# Shaping a minibinder for 3-dehydroquinate dehydratase

The target is 3-dehydroquinate dehydratase from Alphaproteobacteria, an enzyme of the shikimate pathway.

Target sequence: MNDILVINGPNLNMFGKREPEIYGADTLADYEAKIDALCSELGKTCGFFQSNHEGELVTVIQNAVRAGTEDAARAIVINAAAYTHTSIAMRDALSLFLGPKIEVHVSNVMKREQFRHQSFISAVCDGIIVGLGVNSYLLAVRAANDLLDQS

Starting minibinder, 93 residues: GLAELKARLIAVHKSIFQVAEYMSDNGLDDPELFDEVVVFQNAYAALIDKIEDHERNGTGDEGELEAEARALIAEGEALLERLRTRLAELEAQ

The predicted pose of the binder on its target:
């Protein structure tokens, strides 16, 4: 069981390998190392999961709900990538998770084309942080930590 | 039935978004077509809300919802074809 589960959607495994002008040079592993260091500083455990497959993302969210299992989590930080804009299935899975949920994006999608502005994820999350690169994740982790400590 | 049509509608919307995203990411812009994608997205979101309300609360008429879904699927498939055609034109330049 992890205090905070960080979920990354499709193509995010390509951080640092493509389009470094847009997403920077850090790899997904570099992101995870920075997030894990912050979680350790806060006295929280972090888990990480990334998939290009919608069904696997749905399943990991469902497993996070089940207390007493290895895959359980107290809070979720999620970057659903393209599925942000299309996945009713992920929205429905997230709605079953009752702990803190924070949506993140590396880029500010609201500065992009209007067809990117719709989100099925945002309405079932407690907060949204966009446009700050790795800091979107780090700020989300701090917020999740505060919410977990308030209970 | 309505569940099958809902699944088809979701799949069409996902395909439209994927093509529009690919075009935009590769600098192959067509603002008028992208505006049509937004119009489709608004109709899609509204109809999904109606279908889900029907599923939870039995609201609306299932036959009418099925007809709306079939019509929107057809509109989406036509939009998808236009997007793919435009993409092919732009890549040929």
């Amino acid at each position: 069981m992890n205090d905070i589960l960080v979920i990354n959607g499709p193509n995010l495994n390509m951080f640092g390998k493509r389009e470094p002008e847009i997403y920077g040079a850090d790899t997904l592993a570099d992101y995870e190392a920075k997030i894990d260091a912050l979680c350790s500083e806060l006295g929280k455990t972090c888990g990480f999961f990334q998939s290009n497959h919608e069904g696997e993302l749905v399943t990991v969210i469902q497993n996070a709900v089940r207390a007493g299992t290895e895959d359980a989590a107290r809070a979720i930080v999620i970057n659903a990538a393209a599925y942000t804009h299309t996945s009713i299935a992920m929205r429905d899975a997230l709605s079953l998770f009752l702990g803190p949920k924070i949506e993140v994006h590396v880029s500010n999608v609201m500065k992009r084309e209007q067809f990117r502005h719709q989100s099925f994820i945002s309405a079932v999350c407690d907060g949204i942080i966009v446009g700050l690169g790795v800091n979107s994740y780090l700020l989300a982790v701090r917020a999740a930590n505060d919410l977990l400590d308030q209970s | 039935g309505l569940a099958e049509l809902k699944a088809r509608l979701i799949a069409v919307h996902k395909s439209i978004f994927q093509v529009a995203e690919y075009m935009s990411d590769n600098g192959l812009d067509d603002p008028e077509l992208f505006d049509e994608v937004v119009v489709f997205q608004n109709a899609y979101a509204a109809l999904i809300d109606k279908i889900e309300d029907h599923e939870r609360n039995g609201t609306g008429d299932e036959g009418e919802l099925e007809a709306e879904a079939r019509a929107l699927i057809a509109e989406g498939e036509a939009l998808l074809e236009r997007l793919r055609t435009r993409l092919a034109e732009l890549e040929a330049q």

The site spans target helices and loops. It includes hydrophobic I88, F115 and F120, polar H85, T86 and Q118, basic R91, R112 and R116, and acidic E54, D92 and E113. The binder faces it with its first two helices.

Every structure and binding effect here is computed by a model, not measured. Each step makes one or more swaps in the working design, the best binder so far.

## Helix 2 and the face it shares with helix 1

Q: Binder E52, in helix 2, forms a salt bridge with target R91. What does E52Q do to complex formation?

A: Complex formation is predicted to be favoured, and E52Q enters the working design. Q52 hydrogen-bonds to target R91 and D92, while binder D49 gains a salt bridge to R91 and binder R56 one to D92. Removing a negative charge beside D92 probably helps.

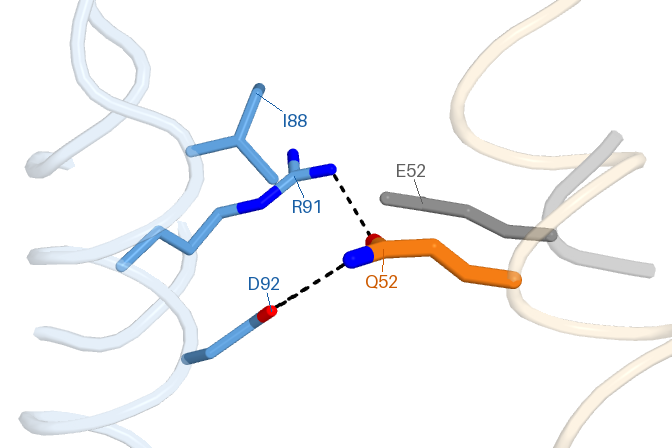
E52Q near target I88, R91 and D92, with the old side chain gray, the new one orange and target residues blue. Throughout, dashed lines are the polar contacts of just the one model drawn; some don't hold up in repeat predictions, and the text doesn't count them.

Q: Binder H13 (helix 1) rests against target T86 and F120, and binder F34 (helix 2) against target F115. If we make H13T+F34L, do we lose affinity?

A: Yes, predicted affinity falls sharply, and the binder cannot be placed reliably. Both swaps replace rings with smaller side chains that may cover the surface poorly.

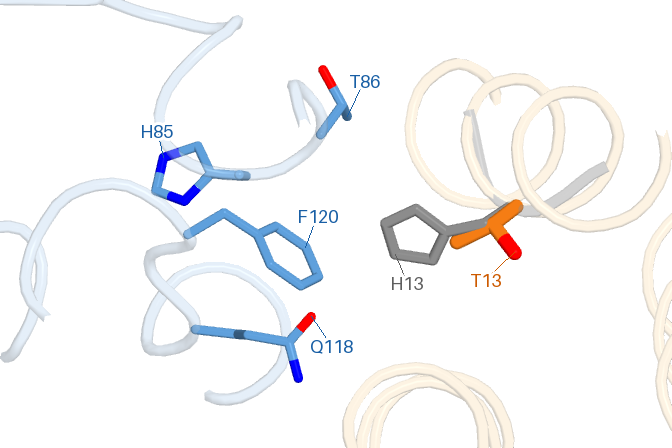
H13T, overlaid on the earlier pose, with target H85, T86, Q118 and F120.

Q: Binder E21 and D49 pair with target R116 and R91, while binder F34 and A45 touch target F115 and F120. Is E21Q+F34W+A45L+D49E predicted to bind better?

A: No, it is predicted to be far worse. All four keep their partners, but Q21 makes a hydrogen bond in place of a salt bridge. Binder Q41 loses its backbone hydrogen bond to target Q118, although binder N42 gains a bond there. Lost charge or added bulk could be responsible.

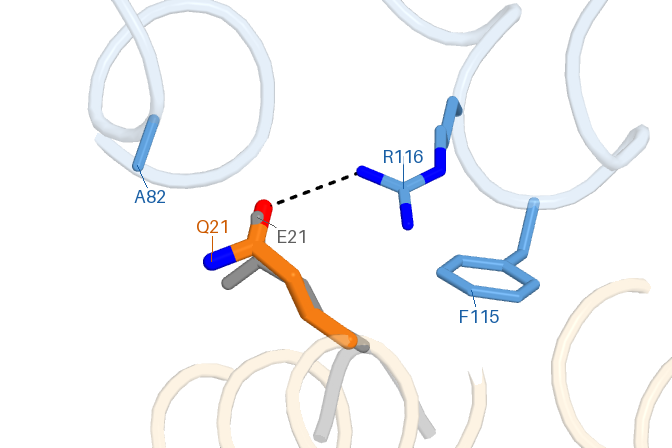
E21Q with target A82, F115 and R116.

Q: Binder F17 lies against target H85, T86 and F115. Binder Q52 bonds to target R91 and D92, binder R56 pairs with that same D92, and loop residue T59 has no steady contact. How does F17Y+Q52E+R56F+T59I affect complex formation?

A: It is predicted to be disfavoured. Y17 keeps its contacts and E52 pairs with target R91, but the salt bridges from binder positions 49 and 56 disappear. Returning an acid beside target D92 plausibly contributes.

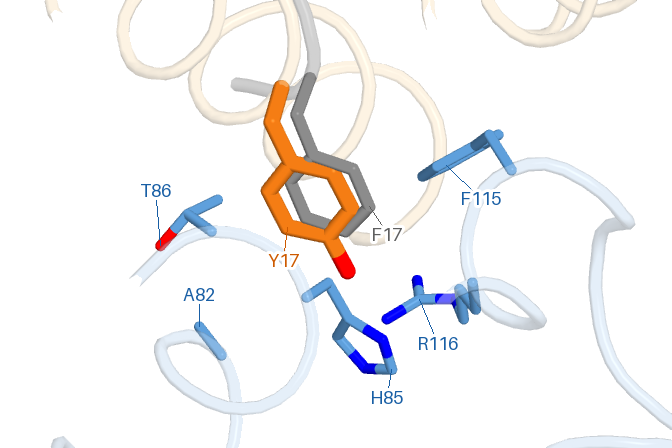
F17Y with target A82, H85, T86, F115 and R116.

## Around the target's arginines

Q: Binder E21 and D25 pair with target R116, and D25 also with R112. Binder V38 touches target Q114 and F115, and binder Q52 bonds to target R91 and D92. Does E21Q+D25Y+V38N+Q52R cost affinity?

A: Yes, a large loss is predicted, with no dependable binding geometry. Removing two acids that face arginines is one likely cause, and placing an arginine near target R91 is another.

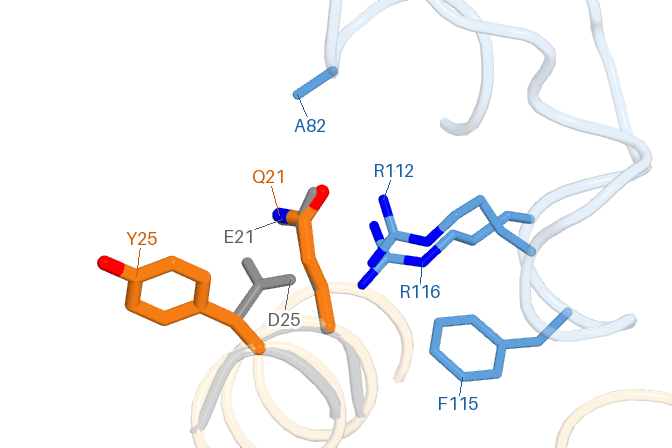
D25Y and E21Q, overlaid on the earlier pose, with target A82, R112, F115 and R116.

Q: Binder Q41 lies against target F115, hydrogen-bonds to its backbone and makes a backbone hydrogen bond with target Q118. Binder D49 pairs with target R91. Is Q41N+D49Y predicted to be the better binder?

A: No, it is predicted to be much worse, and its placement is uncertain. The shorter asparagine may not reach the target backbone, and tyrosine cannot form a salt bridge.

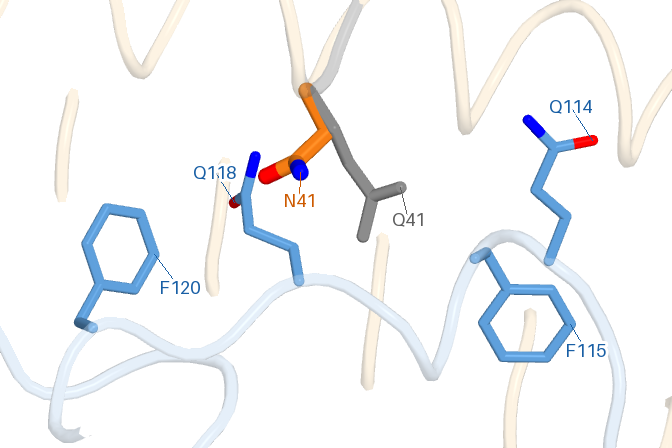
Q41N, overlaid on the earlier pose, with target Q114, F115, Q118 and F120.

Q: Binder E21 meets target R116, binder Y44 meets target F120, and binder Q52 meets target R91 and D92. G63, in binder helix 3, has no steady partner. What does E21D+Y44F+Q52H+G63A do to complex formation?

A: It is predicted to be about unchanged, so the working design stays. D21 keeps the salt bridge, and F44 touches target I88 as well as F120. H52 has no steady contact, binder S24 loses its bond to target R116, and binder R56 its bridge to target D92. Gains may offset losses.

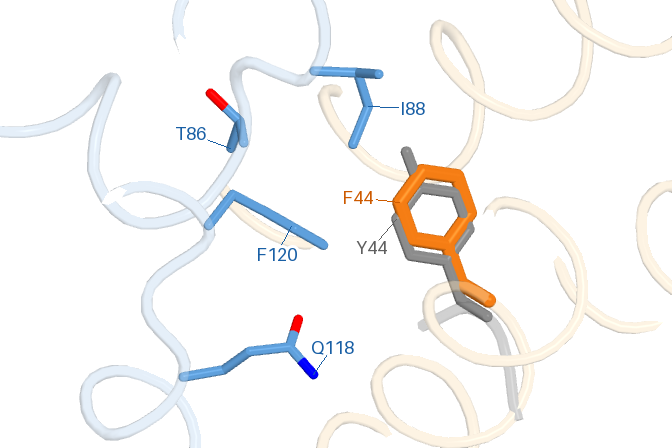
Y44F with target T86, I88, Q118 and F120.

Q: Binder E21 pairs with target R116, and binder V38 sits against target Q114 and F115. If we make E21F+V38M, do we lose affinity?

A: Yes, modelled affinity drops steeply, and no trustworthy complex emerges. Phenylalanine gives up the charge pairing, and either larger side chain might crowd the site.

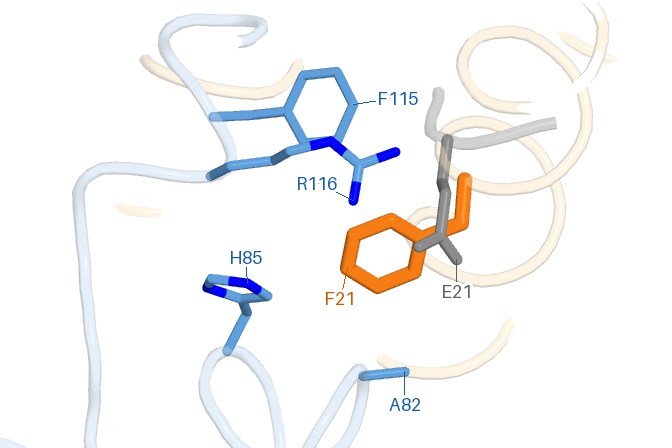
E21F, overlaid on the earlier pose, with target A82, H85, F115 and R116.

Q: Binder H13 touches target T86 and F120, binder F34 and I48 touch target F115 and I88, and binder Q52 bonds to target R91 and D92. Is H13I+F34M+I48V+Q52K predicted to bind better?

A: No, it is predicted to be far worse, leaving no reliable contacts to inspect. Lost rings, reduced packing or a lysine near target R91 could each contribute.

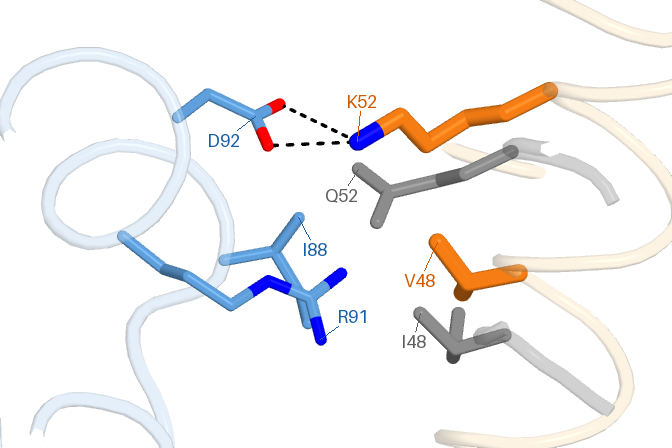
Q52K and I48V, overlaid on the earlier pose, with target I88, R91 and D92.

Q: Binder S24 hydrogen-bonds to target E113 and R116 and touches F115, while binder Y44 rests on target F120. Binder E4 and R82 lack steady contacts. How does E4Q+S24D+Y44H+R82K affect complex formation?

A: It is predicted to be favoured, and all four swaps carry forward. D24 forms a salt bridge with target R116 and lies against F115 and the like-charged E113. H44 keeps the contact with target F120. The new bridge may outweigh the repulsion, though no swap is tested alone.

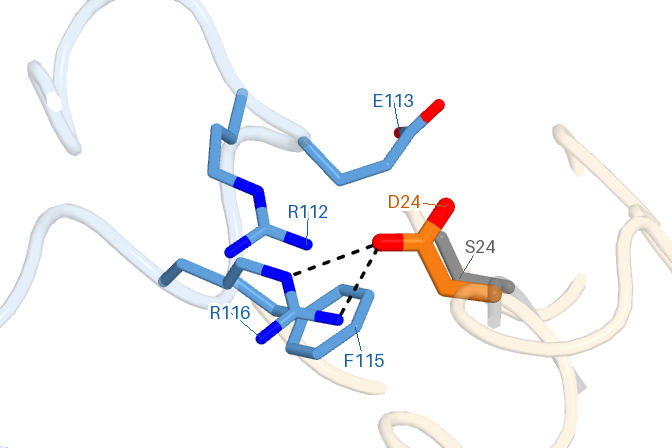
S24D with target R112, E113, F115 and R116.

## The surfaces around target F115 and F120

Q: Binder F17 touches target H85, T86 and F115, and binder V38 touches target Q114 and F115. Binder I48 meets target I88, and binder Q52 target R91 and D92. Does F17L+V38L+I48M+Q52H cost affinity?

A: Yes, predicted affinity falls greatly, and the binder finds no clear placement. The three packing positions stay hydrophobic, which suggests that shape matters too.

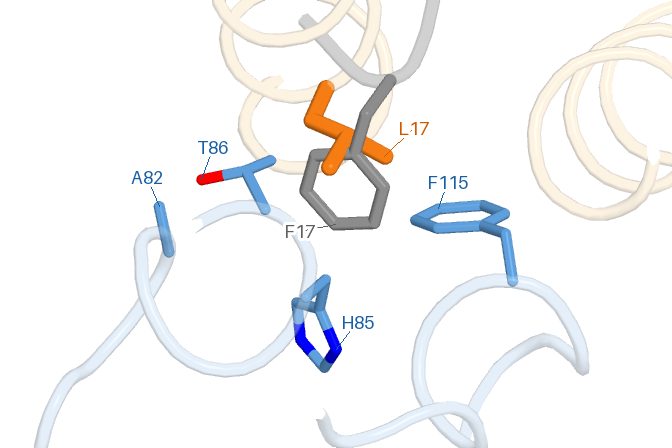
F17L, overlaid on the earlier pose, with target A82, H85, T86 and F115.

Q: Binder P31 and N42, both in helix 2, have no steady target contact. Is P31K+N42D predicted to be the better binder?

A: Yes, it is predicted to be better, and both swaps join the working design. K31 has no steady partner and D42 only grazes target Q118, so contacts do not explain the gain.

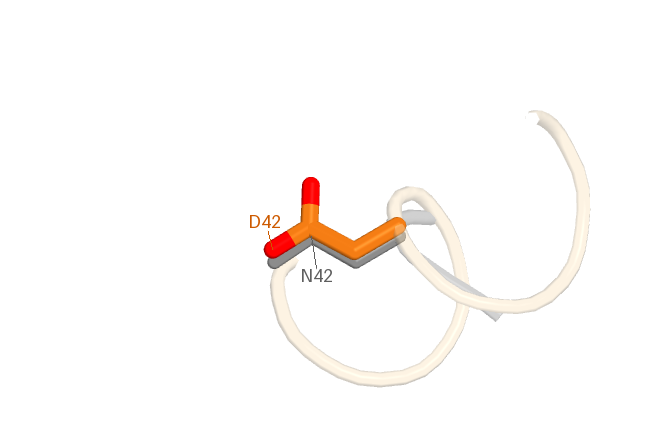
N42D, with no target residue near enough to draw.

Q: Binder F17 nestles against target H85, T86 and F115. What does F17Y alone do to complex formation?

A: It is predicted to be essentially unaffected, and F17 stays. Y17 touches the same residues, so the ring probably does the work and the hydroxyl is tolerated.

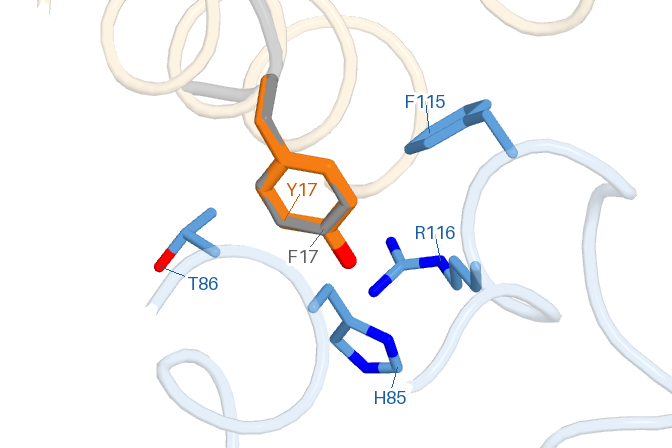
F17Y with target H85, T86, F115 and R116.

Q: Binder F17 has those same partners, and binder T59 has no steady one. If we make F17Y+T59I, do we lose affinity?

A: No, predicted affinity is kept, though neither swap is adopted. Y17 packs as before, and I59 gains no contact. This suggests that the earlier loss involving both swaps comes from Q52E, R56F or the two together.

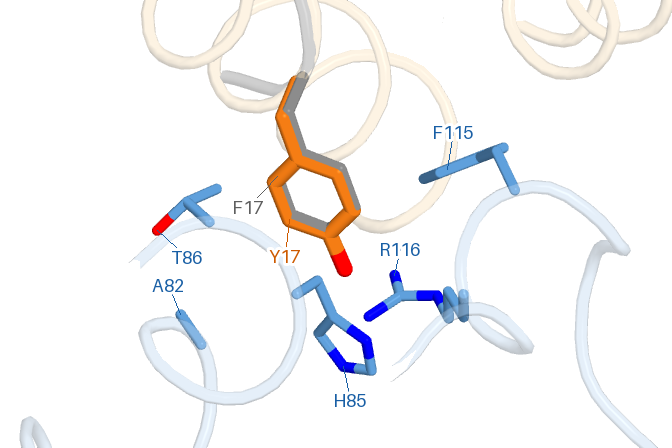
F17Y with target A82, H85, T86, F115 and R116.

Q: Unlike F17, binder E66 in helix 3 makes no steady target contact. Is F17Y+E66M predicted to bind better?

A: No, it is predicted to be comparable, and the working design stands. Y17 retains the ring's contacts and M66 adds none, which probably explains the tie.

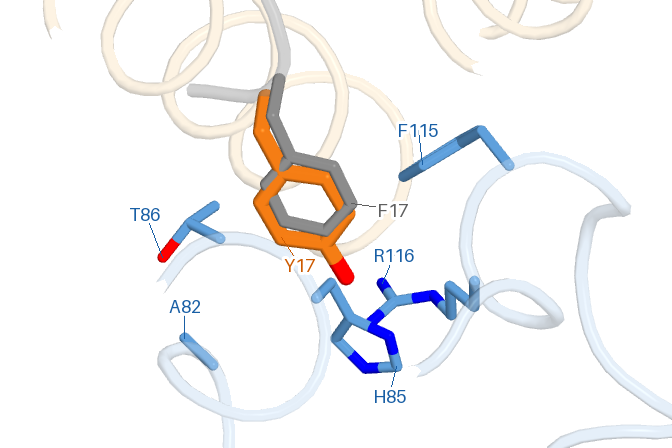
F17Y beside target A82, H85, T86, F115 and R116.

Q: Binder F17 contacts target H85, T86 and F115, and binder E21, a helical turn away, pairs with target R116. How does F17M+E21Q affect complex formation?

A: It is predicted to be disfavoured. M17 misses target H85, Q21 only brushes target A82, H85, F115 and R116, and binder A45 leaves target F120. Losing the ring, the salt bridge or both is the likely cause.

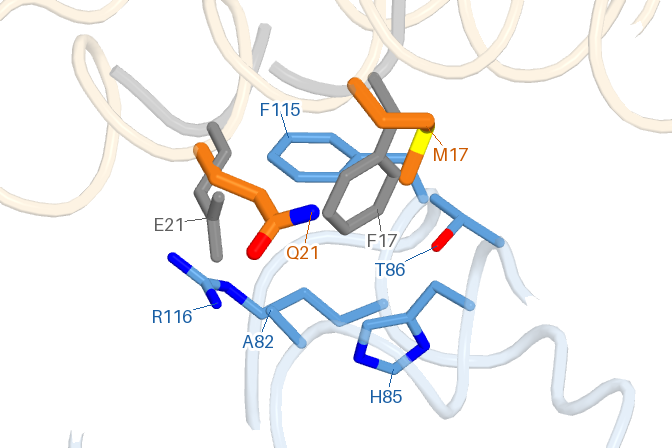
F17M and E21Q with target A82, H85, T86, F115 and R116.

Q: Binder A45, in helix 2, sits against target F120. If we make A45N, do we lose affinity?

A: Yes, predicted affinity falls. N45 still touches target F120, binder K14 gains packing with target T86, and binder K31 a salt bridge to target E113. However, binder Q41 loses its backbone hydrogen bond to target Q118, as it does in the variant containing A45L. A larger residue here may nudge the helix away.

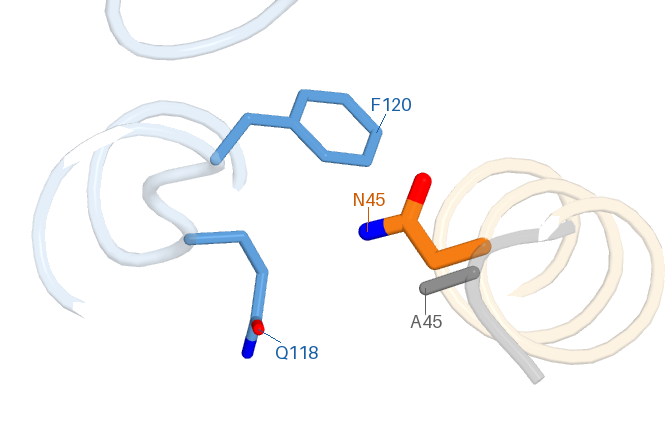
A45N with target Q118 and F120.

## The whole interface

The best design carries E4Q+S24D+P31K+N42D+Y44H+E52Q+R82K. It is predicted to bind far better than the start, with a confidently modelled interface.

Final sequence: GLAQLKARLIAVHKSIFQVAEYMDDNGLDDKELFDEVVVFQDAHAALIDKIQDHERNGTGDEGELEAEARALIAEGEALLEKLRTRLAELEAQ

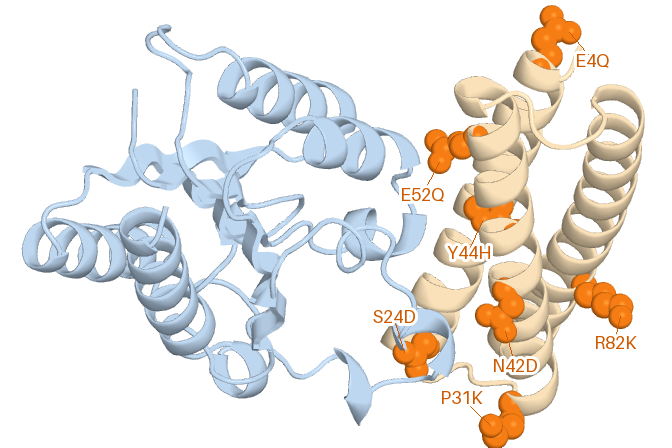
The final complex, with the target pale blue, the binder pale orange and side chains that differ from the start as orange spheres.

The predictions favour surrounding target F115 with binder F17, A20, F34, V37 and V38, with Q41 bonding to the target backbone. Tyrosine serves about equally well at position 17. Binder I10 and I48 cover target I88, binder H13 meets target T86, and a ring at 44 with a small alanine at 45 suits target F120.

They also favour binder acids at 21, 24 and 25 facing target R112 and R116, with binder K14 paired to target E54. Opposite target R91 and D92, the preferred arrangement is a neutral Q52 between binder D49 and R56.

Single swaps argue against glutamate at 52 and asparagine at 45. Evidence from combined swaps is less certain, but it warns against removing the acid at 21, shortening Q41, placing a positive charge at 52, dropping the ring at 17, or reshaping H13, F34, V38 and I48.